# Nanobody mutations against a plasmid stabilization system protein

The target was a plasmid stabilization system protein from Bacteroidota: MEIILVWSQLAERQLRSIYDYYYVKASPSVAKKLTNRIVRKVSILEENPLIGQKEELLVDYTEDYRYLVEGNYKIVYWIQKQTITIAAIFDCRQNPVEMKNIT

The starting binder was a nanobody (VHH): QVQLQESGGGLVQPGGSLRLSCAASGFSLDDAIMSWVRQAPGEGREWVSSIIVFIDPTFYAKSVKGRFTIARDNVKNTLYLLMDSLKSDDTAVYYCAKGLNLSLSAYGSWGQGTQVTVSS

Predicted starting complex, target first:
């Protein structure tokens, strides 16, 4: 059975926001490289869904939330059967309490 | 108002090729994440391919990887699915959709679909 990787609307908006931020603050080339690195990190999950660490701040929720780190960004995802949902992309230096808003 | 209109489907023999088009209006493809989804008779919708247009990465279901190519034309604001080496299992109505979340976000952002039939 094929693993299906989907992005939540929140994660989609967060990826776009990261791109827009670095497009202005650095350059289009930097923005593209950074966001492509995030996308490539996410793609690893297709072959290794359980590679991420369990997300302790979300352990009380029904879903099995996990995360990966790419640079300063935490990629939060959850697994349901053969679907992997990218729930959010946060700056690792952000307030952890805000992460609970993704649920 | 977001509108999507698929075209380019038809009857083709196994091993054949088709190019599907999705004309978009009400938004710029340059700002979007776009997907192709298909639905065979009596089955649920199956994700086929996606592109994150603003940074170019493309993604494919394993069943179509190497045979299908997602592409776009920014001038025409049109998304494409280039289908090669078609098999009978590819028979379905093909939809384009705005977004990556196949379950809900697309119900107001889906086209009417275009039928692809692969039959000898």
């Amino acid at each position: 059975m094929e693993i299906i990787l989907v992005w939540s609307q929140l994660a989609e908006r967060q990826l776009r926001s990261i791109y827009d931020y670095y497009y202005v603050k650095a350059s289009p080339s930097v923005a593209k490289k950074l966001t492509n690195r995030i996308v490539r990190k996410v793609s690893i999950l297709e072959e290794n869904p359980l590679i991420g660490q369990k997300e302790e701040l979300l352990v009380d929720y029904t879903e099995d939330y996990r995360y990966l780190v790419e640079g300063n960004y935490k990629i939060v995802y959850w697994i349901q059967k053969q679907t992997i949902t990218i729930a959010a992309i946060f700056d690792c230096r952000q307030n952890p309490v805000e992460m609970k808003n993704i649920t | 108002q977001v509108q999507l209109q698929e075209s380019g489907g038809g009857l083709v023999q196994p091993g054949g090729s088709l190019r599907l088009s999705c004309a978009a209006s009400g938004f710029s493809l340059d700002d979007a994440i776009m997907s192709w989804v298909r639905q065979a008779p009596g089955e649920g919708r199956e994700w086929v391919s996606s592109i994150i247009v603003f940074i170019d990465p493309t993604f494919y279901a394993k069943s179509v990887k190497g045979r299908f190519t997602i592409a776009r034309d920014n001038v025409k604001n049109t998304l494409y699915l280039l289908m090669d080496s078609l098999k009978s299992d590819d028979t379905a109505v093909y939809y384009c959709a705005k977004g990556l979340n196949l379950s809900l976000s697309a119900y107001g952002s889906w086209g009417q679909g275009t039928q692809v039939t692969v039959s000898s």

The site combined a helical face with a neighbouring strand. In the binder's first recognition loop, CDR1, D31 formed a salt bridge with target R16, and I33 lay against target E12. In CDR2, F54 met target R16 and Y19, I55 met target Y19 and T35, and P57 and F59 covered target V39. L100 in CDR3 rested on target W7, and framework K62 reached target E2.

Numbering is sequential along each chain, not an antibody scheme. All structures and binding changes came from computation, not experiment. Each mutant was built on and compared with the baseline, the best binder so far.

## 1. Binder positions 55, 99 and 100

I55->R in CDR2, with G99->L and L100->H in CDR3, came out behind in the prediction. The mutant could not be placed reliably. It had replaced hydrophobic partners of target Y19 and W7 and added bulk near target E12, any of which may have hurt.

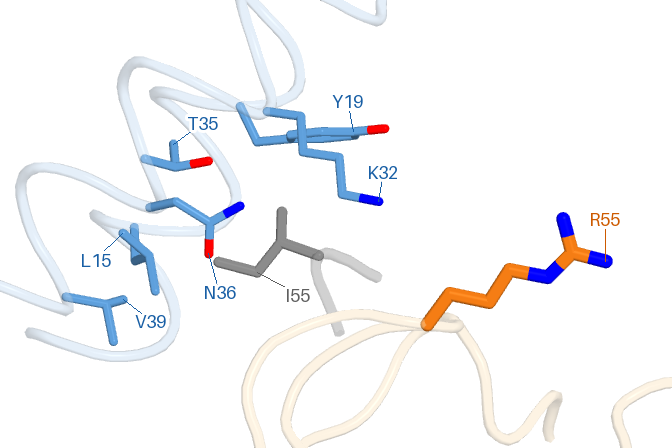
I55->R overlaid on the earlier pose near target Y19 and T35, with the old side chain gray, the new one orange and target residues blue. Dashes in these pictures mark polar contacts in a single prediction; only those that persist from model to model count as bonds in the text.

## 2. Binder position 100

L100->R alone gave a poorer predicted binder. Leucine had offered a nonpolar surface to target W7, whereas the charged replacement left the binding mode uncertain.

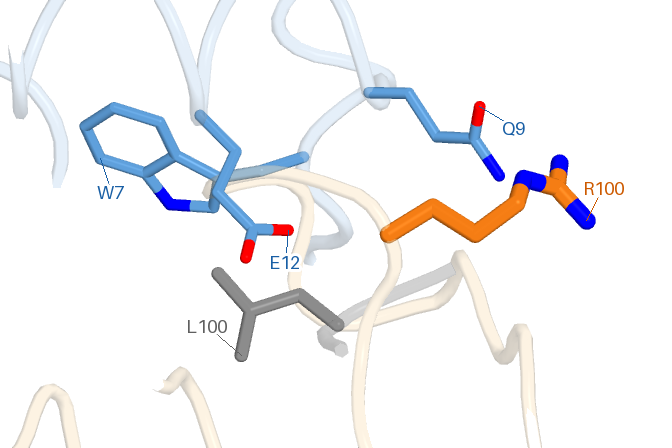
L100->R overlaid on the earlier pose, with target W7, Q9 and E12.

## 3. Binder positions 33, 54, 55 and 100

I33->R, F54->Q, I55->W and L100->D were together predicted to weaken binding. Hydrophobic contacts in all three loops, facing target E12, R16, Y19 and W7, became charged, polar or bulkier. No dependable pose emerged, and no single mutation could be blamed.

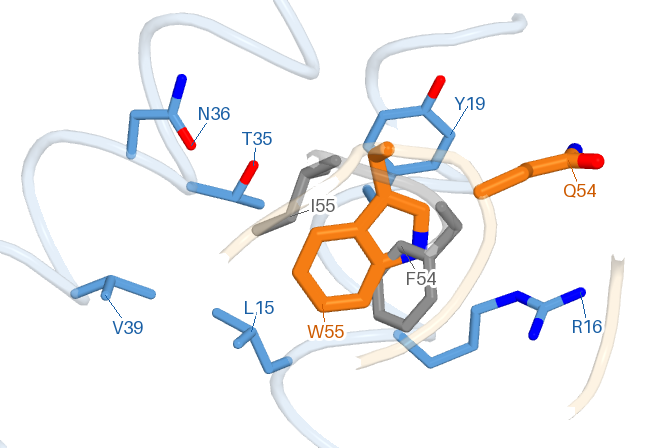
I55->W and F54->Q near target R16, Y19 and T35.

## 4. Binder position 59

F59->N in CDR2 was less likely to bind, by the model. Its placement was unresolved, but a small polar amide was probably a poor substitute for the ring covering hydrophobic target V39.

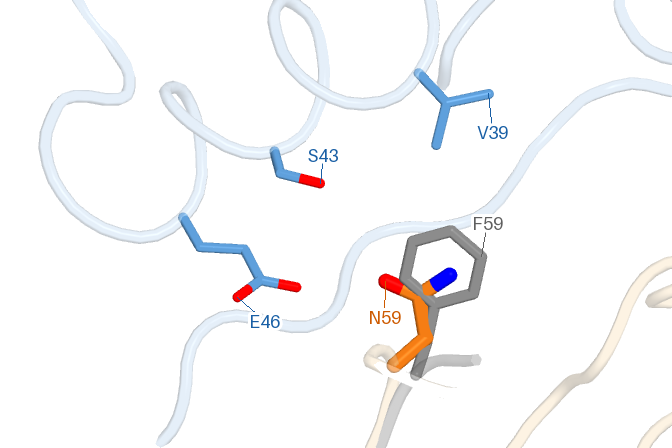
F59->N overlaid on the earlier pose, with target V39, S43 and E46.

## 5. Binder position 33

I33->R in CDR1 fell behind in the prediction. Isoleucine had lain against target E12. Arginine might have paired with that acid, but no convincing complex resulted, suggesting that compact packing mattered more than opposite charge.

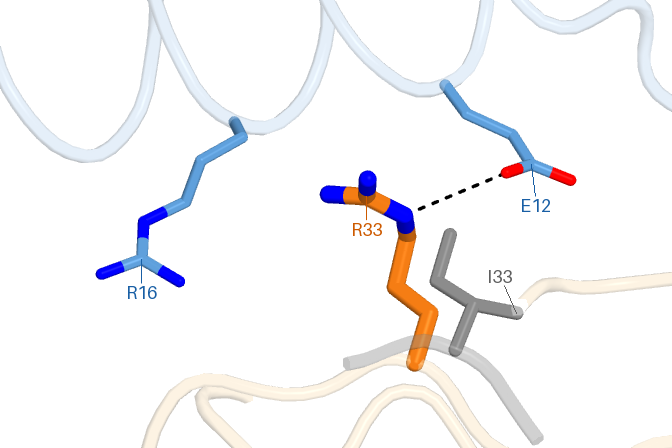
I33->R beside target E12 and R16.

## 6. Binder position 105

S105->Q in CDR3 left predicted binding about the same. Serine had only grazed target Q9, and glutamine found no lasting partner, as expected at a peripheral position. Binder I55 gained contact with target N36, but the baseline stood.

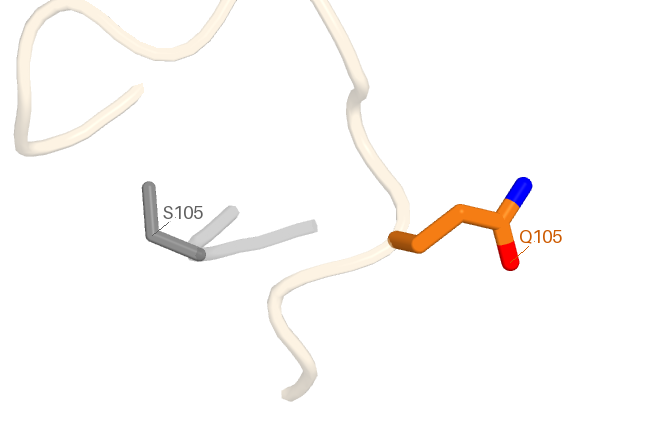
S105->Q, with the old binder overlaid on the new pose and no target residue close enough to draw.

## 7. Binder position 99

G99->Y was a poorer predicted binder. Glycine had sat just within reach of target E12. A large ring may have crowded that space or altered CDR3, though the structure was too uncertain to tell.

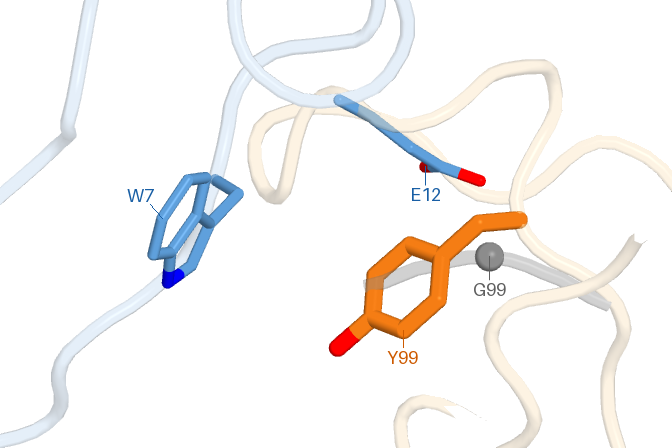
G99->Y overlaid on the earlier pose, with target W7 and E12.

## 8. Binder position 105

S105->P came out about level in the prediction and was not kept. Serine's marginal contact with target Q9 apparently mattered little, although this mutant had no well-defined pose.

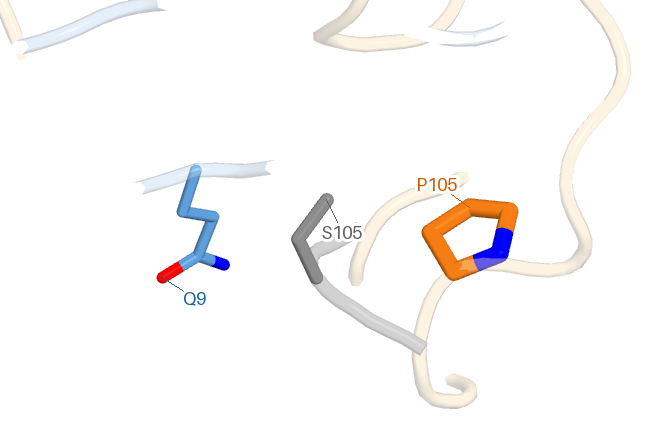
S105->P near target Q9.

## 9. Binder position 54

F54->Y in CDR2 was predicted to strengthen binding and became the baseline. Tyrosine preserved the ring's contacts with target R16 and Y19, while the backbone of binder I55 gained a hydrogen bond to target N36. The added hydroxyl may have suited the partly polar surroundings, but showed no bond of its own.

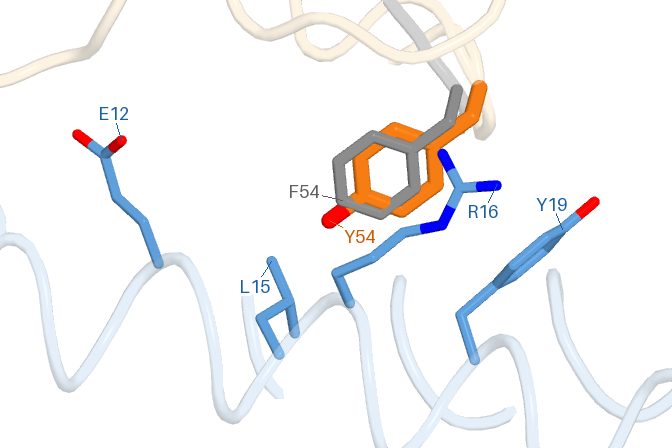
F54->Y among target E12, L15, R16 and Y19.

## 10. Binder position 100

L100->R, now alongside Y54, again came out behind in the prediction. Baseline leucine touched target W7 and hydrogen-bonded through its backbone to target E12. With arginine, no trustworthy arrangement was found.

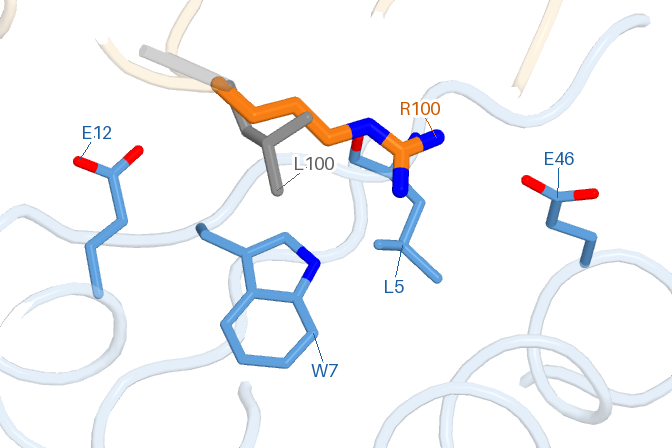
L100->R with target L5, W7, E12 and E46.

## 11. Binder positions 99, 100 and 104

G99->S, L100->K and L104->S made a far poorer predicted binder. CDR3 gave up a flexible glycine and the leucines lying against target W7 and Q9. The binder's orientation was unclear, and the individual effects were inseparable.

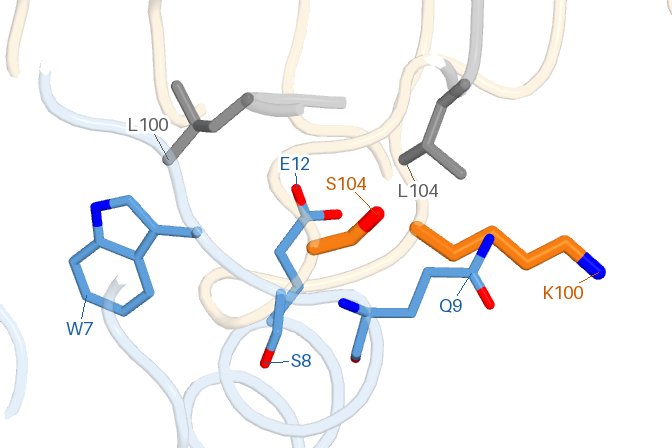
L100->K and L104->S overlaid on the earlier pose, with target W7, Q9 and E12.

## 12. Binder position 57

P57->S in CDR2 came out ahead in the prediction and joined Y54 in the baseline. Proline had by then been resting against target N36, whereas serine hydrogen-bonded to it. Matching a small hydroxyl to that polar amide plausibly explained the gain.

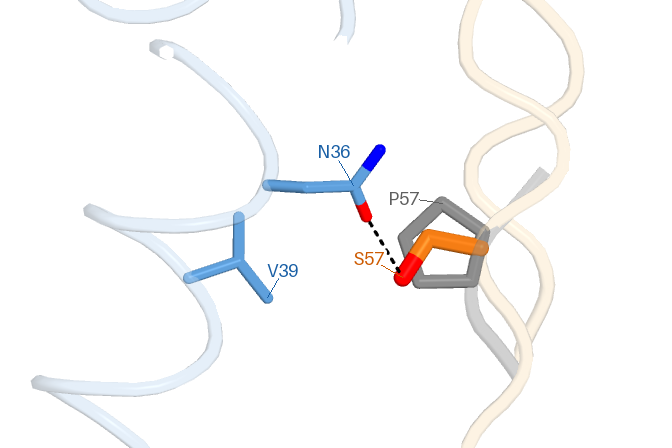
P57->S beside target N36 and V39.

## 13. Binder positions 28, 100, 102 and 104

S28->T in CDR1, with L100->R, L102->W and L104->S in CDR3, produced a better predicted binder, and all four were carried forward. Like leucine, R100 contacted target W7 and E12. It also lay against target L5, hydrogen-bonded to the backbones of target L5 and W7, and formed a salt bridge with target E46.

Positions 28 and 104 had no stable contacts before or after, and 102 still only brushed target V6. Binder D30 gained a backbone hydrogen bond to target R16, while binder D56 lost a salt bridge to target K32. Since arginine alone had twice fallen behind, it presumably needed S57 or the accompanying mutations.

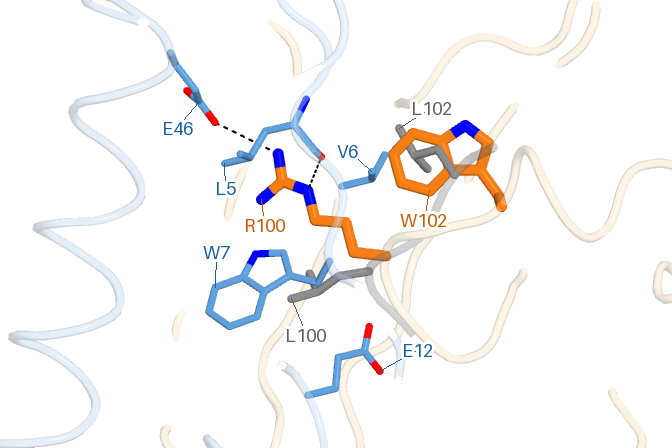
L100->R and L102->W with target L5, V6, W7, E12 and E46.

## 14. Binder positions 57, 100 and 101

With S57->D, R100->W and N101->I, binding was predicted to weaken. D57 traded the hydrogen bond to target N36 for a salt bridge with target R40, and I101 preserved contact with target V6. W100 still met target W7 but lost the backbone bond to it and the salt bridge to target E46. Binder D30 also released target R16. These losses may have outweighed the new charge pair.

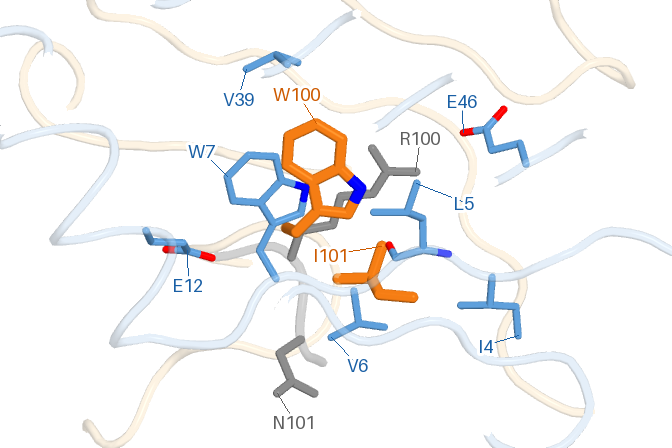
R100->W and N101->I near target L5, V6, W7 and E46.

## 15. Binder positions 29, 99 and 101

L29->I in CDR1, with G99->S and N101->S, fell far behind in the prediction. Neither I29 nor S99 held a contact, and position 101 left target V6 to hydrogen-bond with target E12. The binder shifted, gaining contacts at target W7, K32 and N36 but separating its I33 and I52 from target E12 and V39, respectively. Altered loop shape was one possible cause.

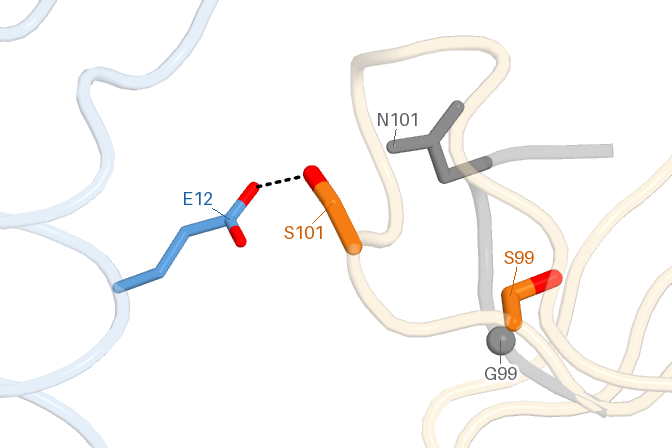
N101->S and G99->S near target E12, with the old binder overlaid on the new pose.

## 16. Binder positions 54, 55, 57 and 100

Y54->F, I55->A, S57->G and R100->S made binding far less likely, by the model. F54 retained the ring contacts, but A55 no longer reached target Y19 or K32, G57 lost the hydrogen bond to target N36, and S100 lost target L5 and E46. Gains elsewhere, including more packing around target W7, apparently could not offset the shorter side chains.

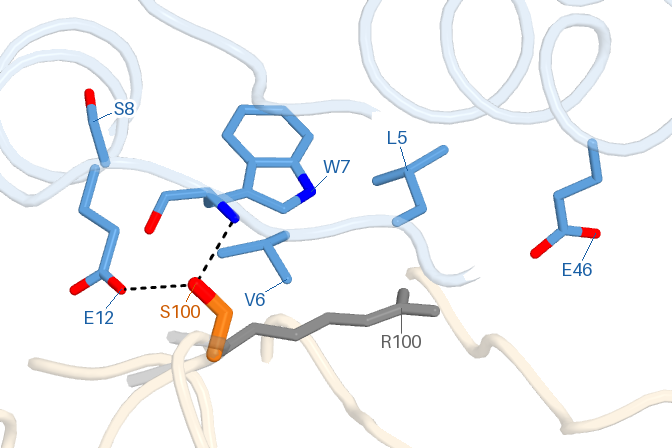
R100->S with target L5, V6, W7 and E46.

## 17. Binder positions 54, 57, 99 and 101

Y54->F, S57->A, G99->A and N101->G were predicted to weaken binding greatly. F54 stayed against target R16 and Y19, but A57 lacked the hydroxyl for target N36, A99 held no contact, and G101 lost target V6. The pose moved and binder I33 left target E12, as in mutant 15, which also altered positions 99 and 101.

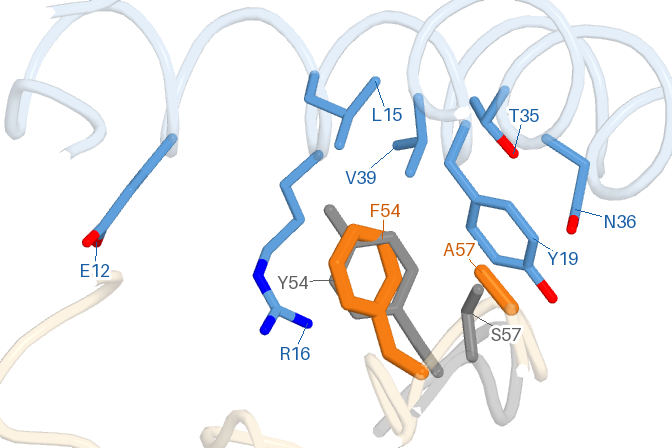
Y54->F and S57->A near target R16, Y19, N36 and V39.

## 18. Binder positions 30, 31, 54 and 101

D30->E, D31->I, Y54->G and N101->F yielded a far poorer predicted binder. No reliable complex was obtained. Target R16 was deprived of both its salt-bridge partner, binder D31, and the ring of binder Y54, a plausible though unisolated cause.

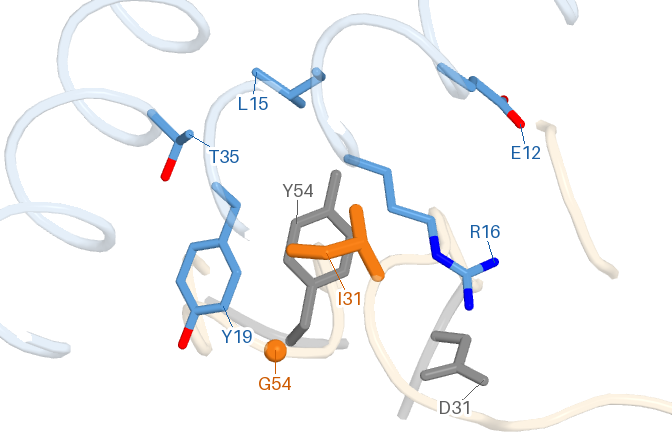
Y54->G and D31->I near target E12, R16 and Y19.

## 19. Binder positions 32, 53 and 103

A32->H, V53->A and S103->R, one in each loop, came out ahead in the prediction and were kept. None of the old residues had a stable contact, and of the new ones only R103 skimmed target I4. The benefit therefore seemed indirect. Binder I33 gained packing with target W7, binder I55 a backbone hydrogen bond to target N36, and binder D56 a salt bridge with target K32, although binder D30 lost its bond to target R16.

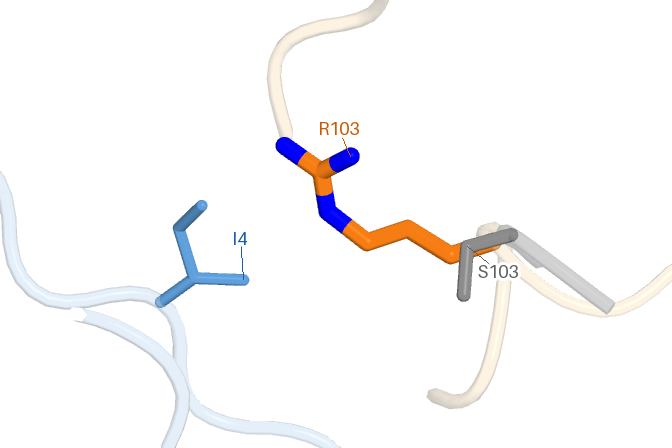
S103->R beside target I4.

## The final design and what the target favored

Mutant 19 was the best design and a far better predicted binder than the start, with a confidently modelled interface. It carried S28->T, A32->H, V53->A, F54->Y, P57->S, L100->R, L102->W, S103->R and L104->S.

Its sequence was: QVQLQESGGGLVQPGGSLRLSCAASGFTLDDHIMSWVRQAPGEGREWVSSIIAYIDSTFYAKSVKGRFTIARDNVKNTLYLLMDSLKSDDTAVYYCAKGRNWRSSAYGSWGQGTQVTVSS

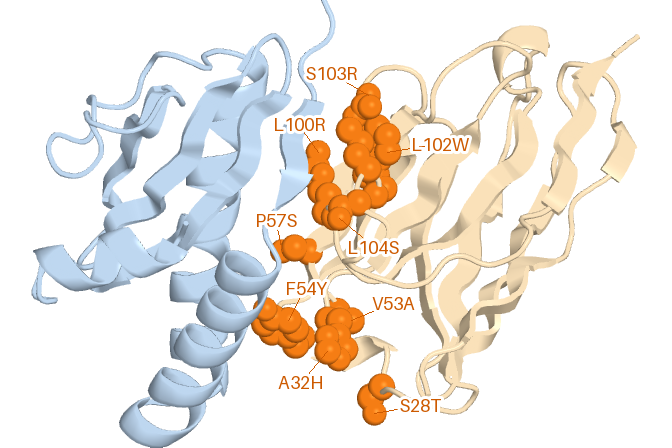
The final complex, with the target pale blue, the binder pale orange and side chains that differ from the start as orange spheres.

On the helical face, the predictions favored tyrosine at binder position 54 against target R16 and Y19, and serine at 57 for target N36. Single mutations supported both, and also favored keeping hydrophobic I33 and F59. The best design further used binder I52 and I55 for packing, and acidic D31 and D56 opposite target R16 and K32, though none was tested alone.

Along the strand, the predictions favored a long, positive arginine at binder position 100, spanning target L5, W7 and E46, but only in the company of other mutations. Binder N101 and W102 covered target V6 and I4, while position 105 offered little.

The predictions argued against shrinking the main contact residues, placing arginine at binder position 33 or asparagine at 59, and stripping target R16 of its partners. Every mutant that replaced binder G99 or N101 also fell behind, usually with other mutations present, so the predictions favored retaining both.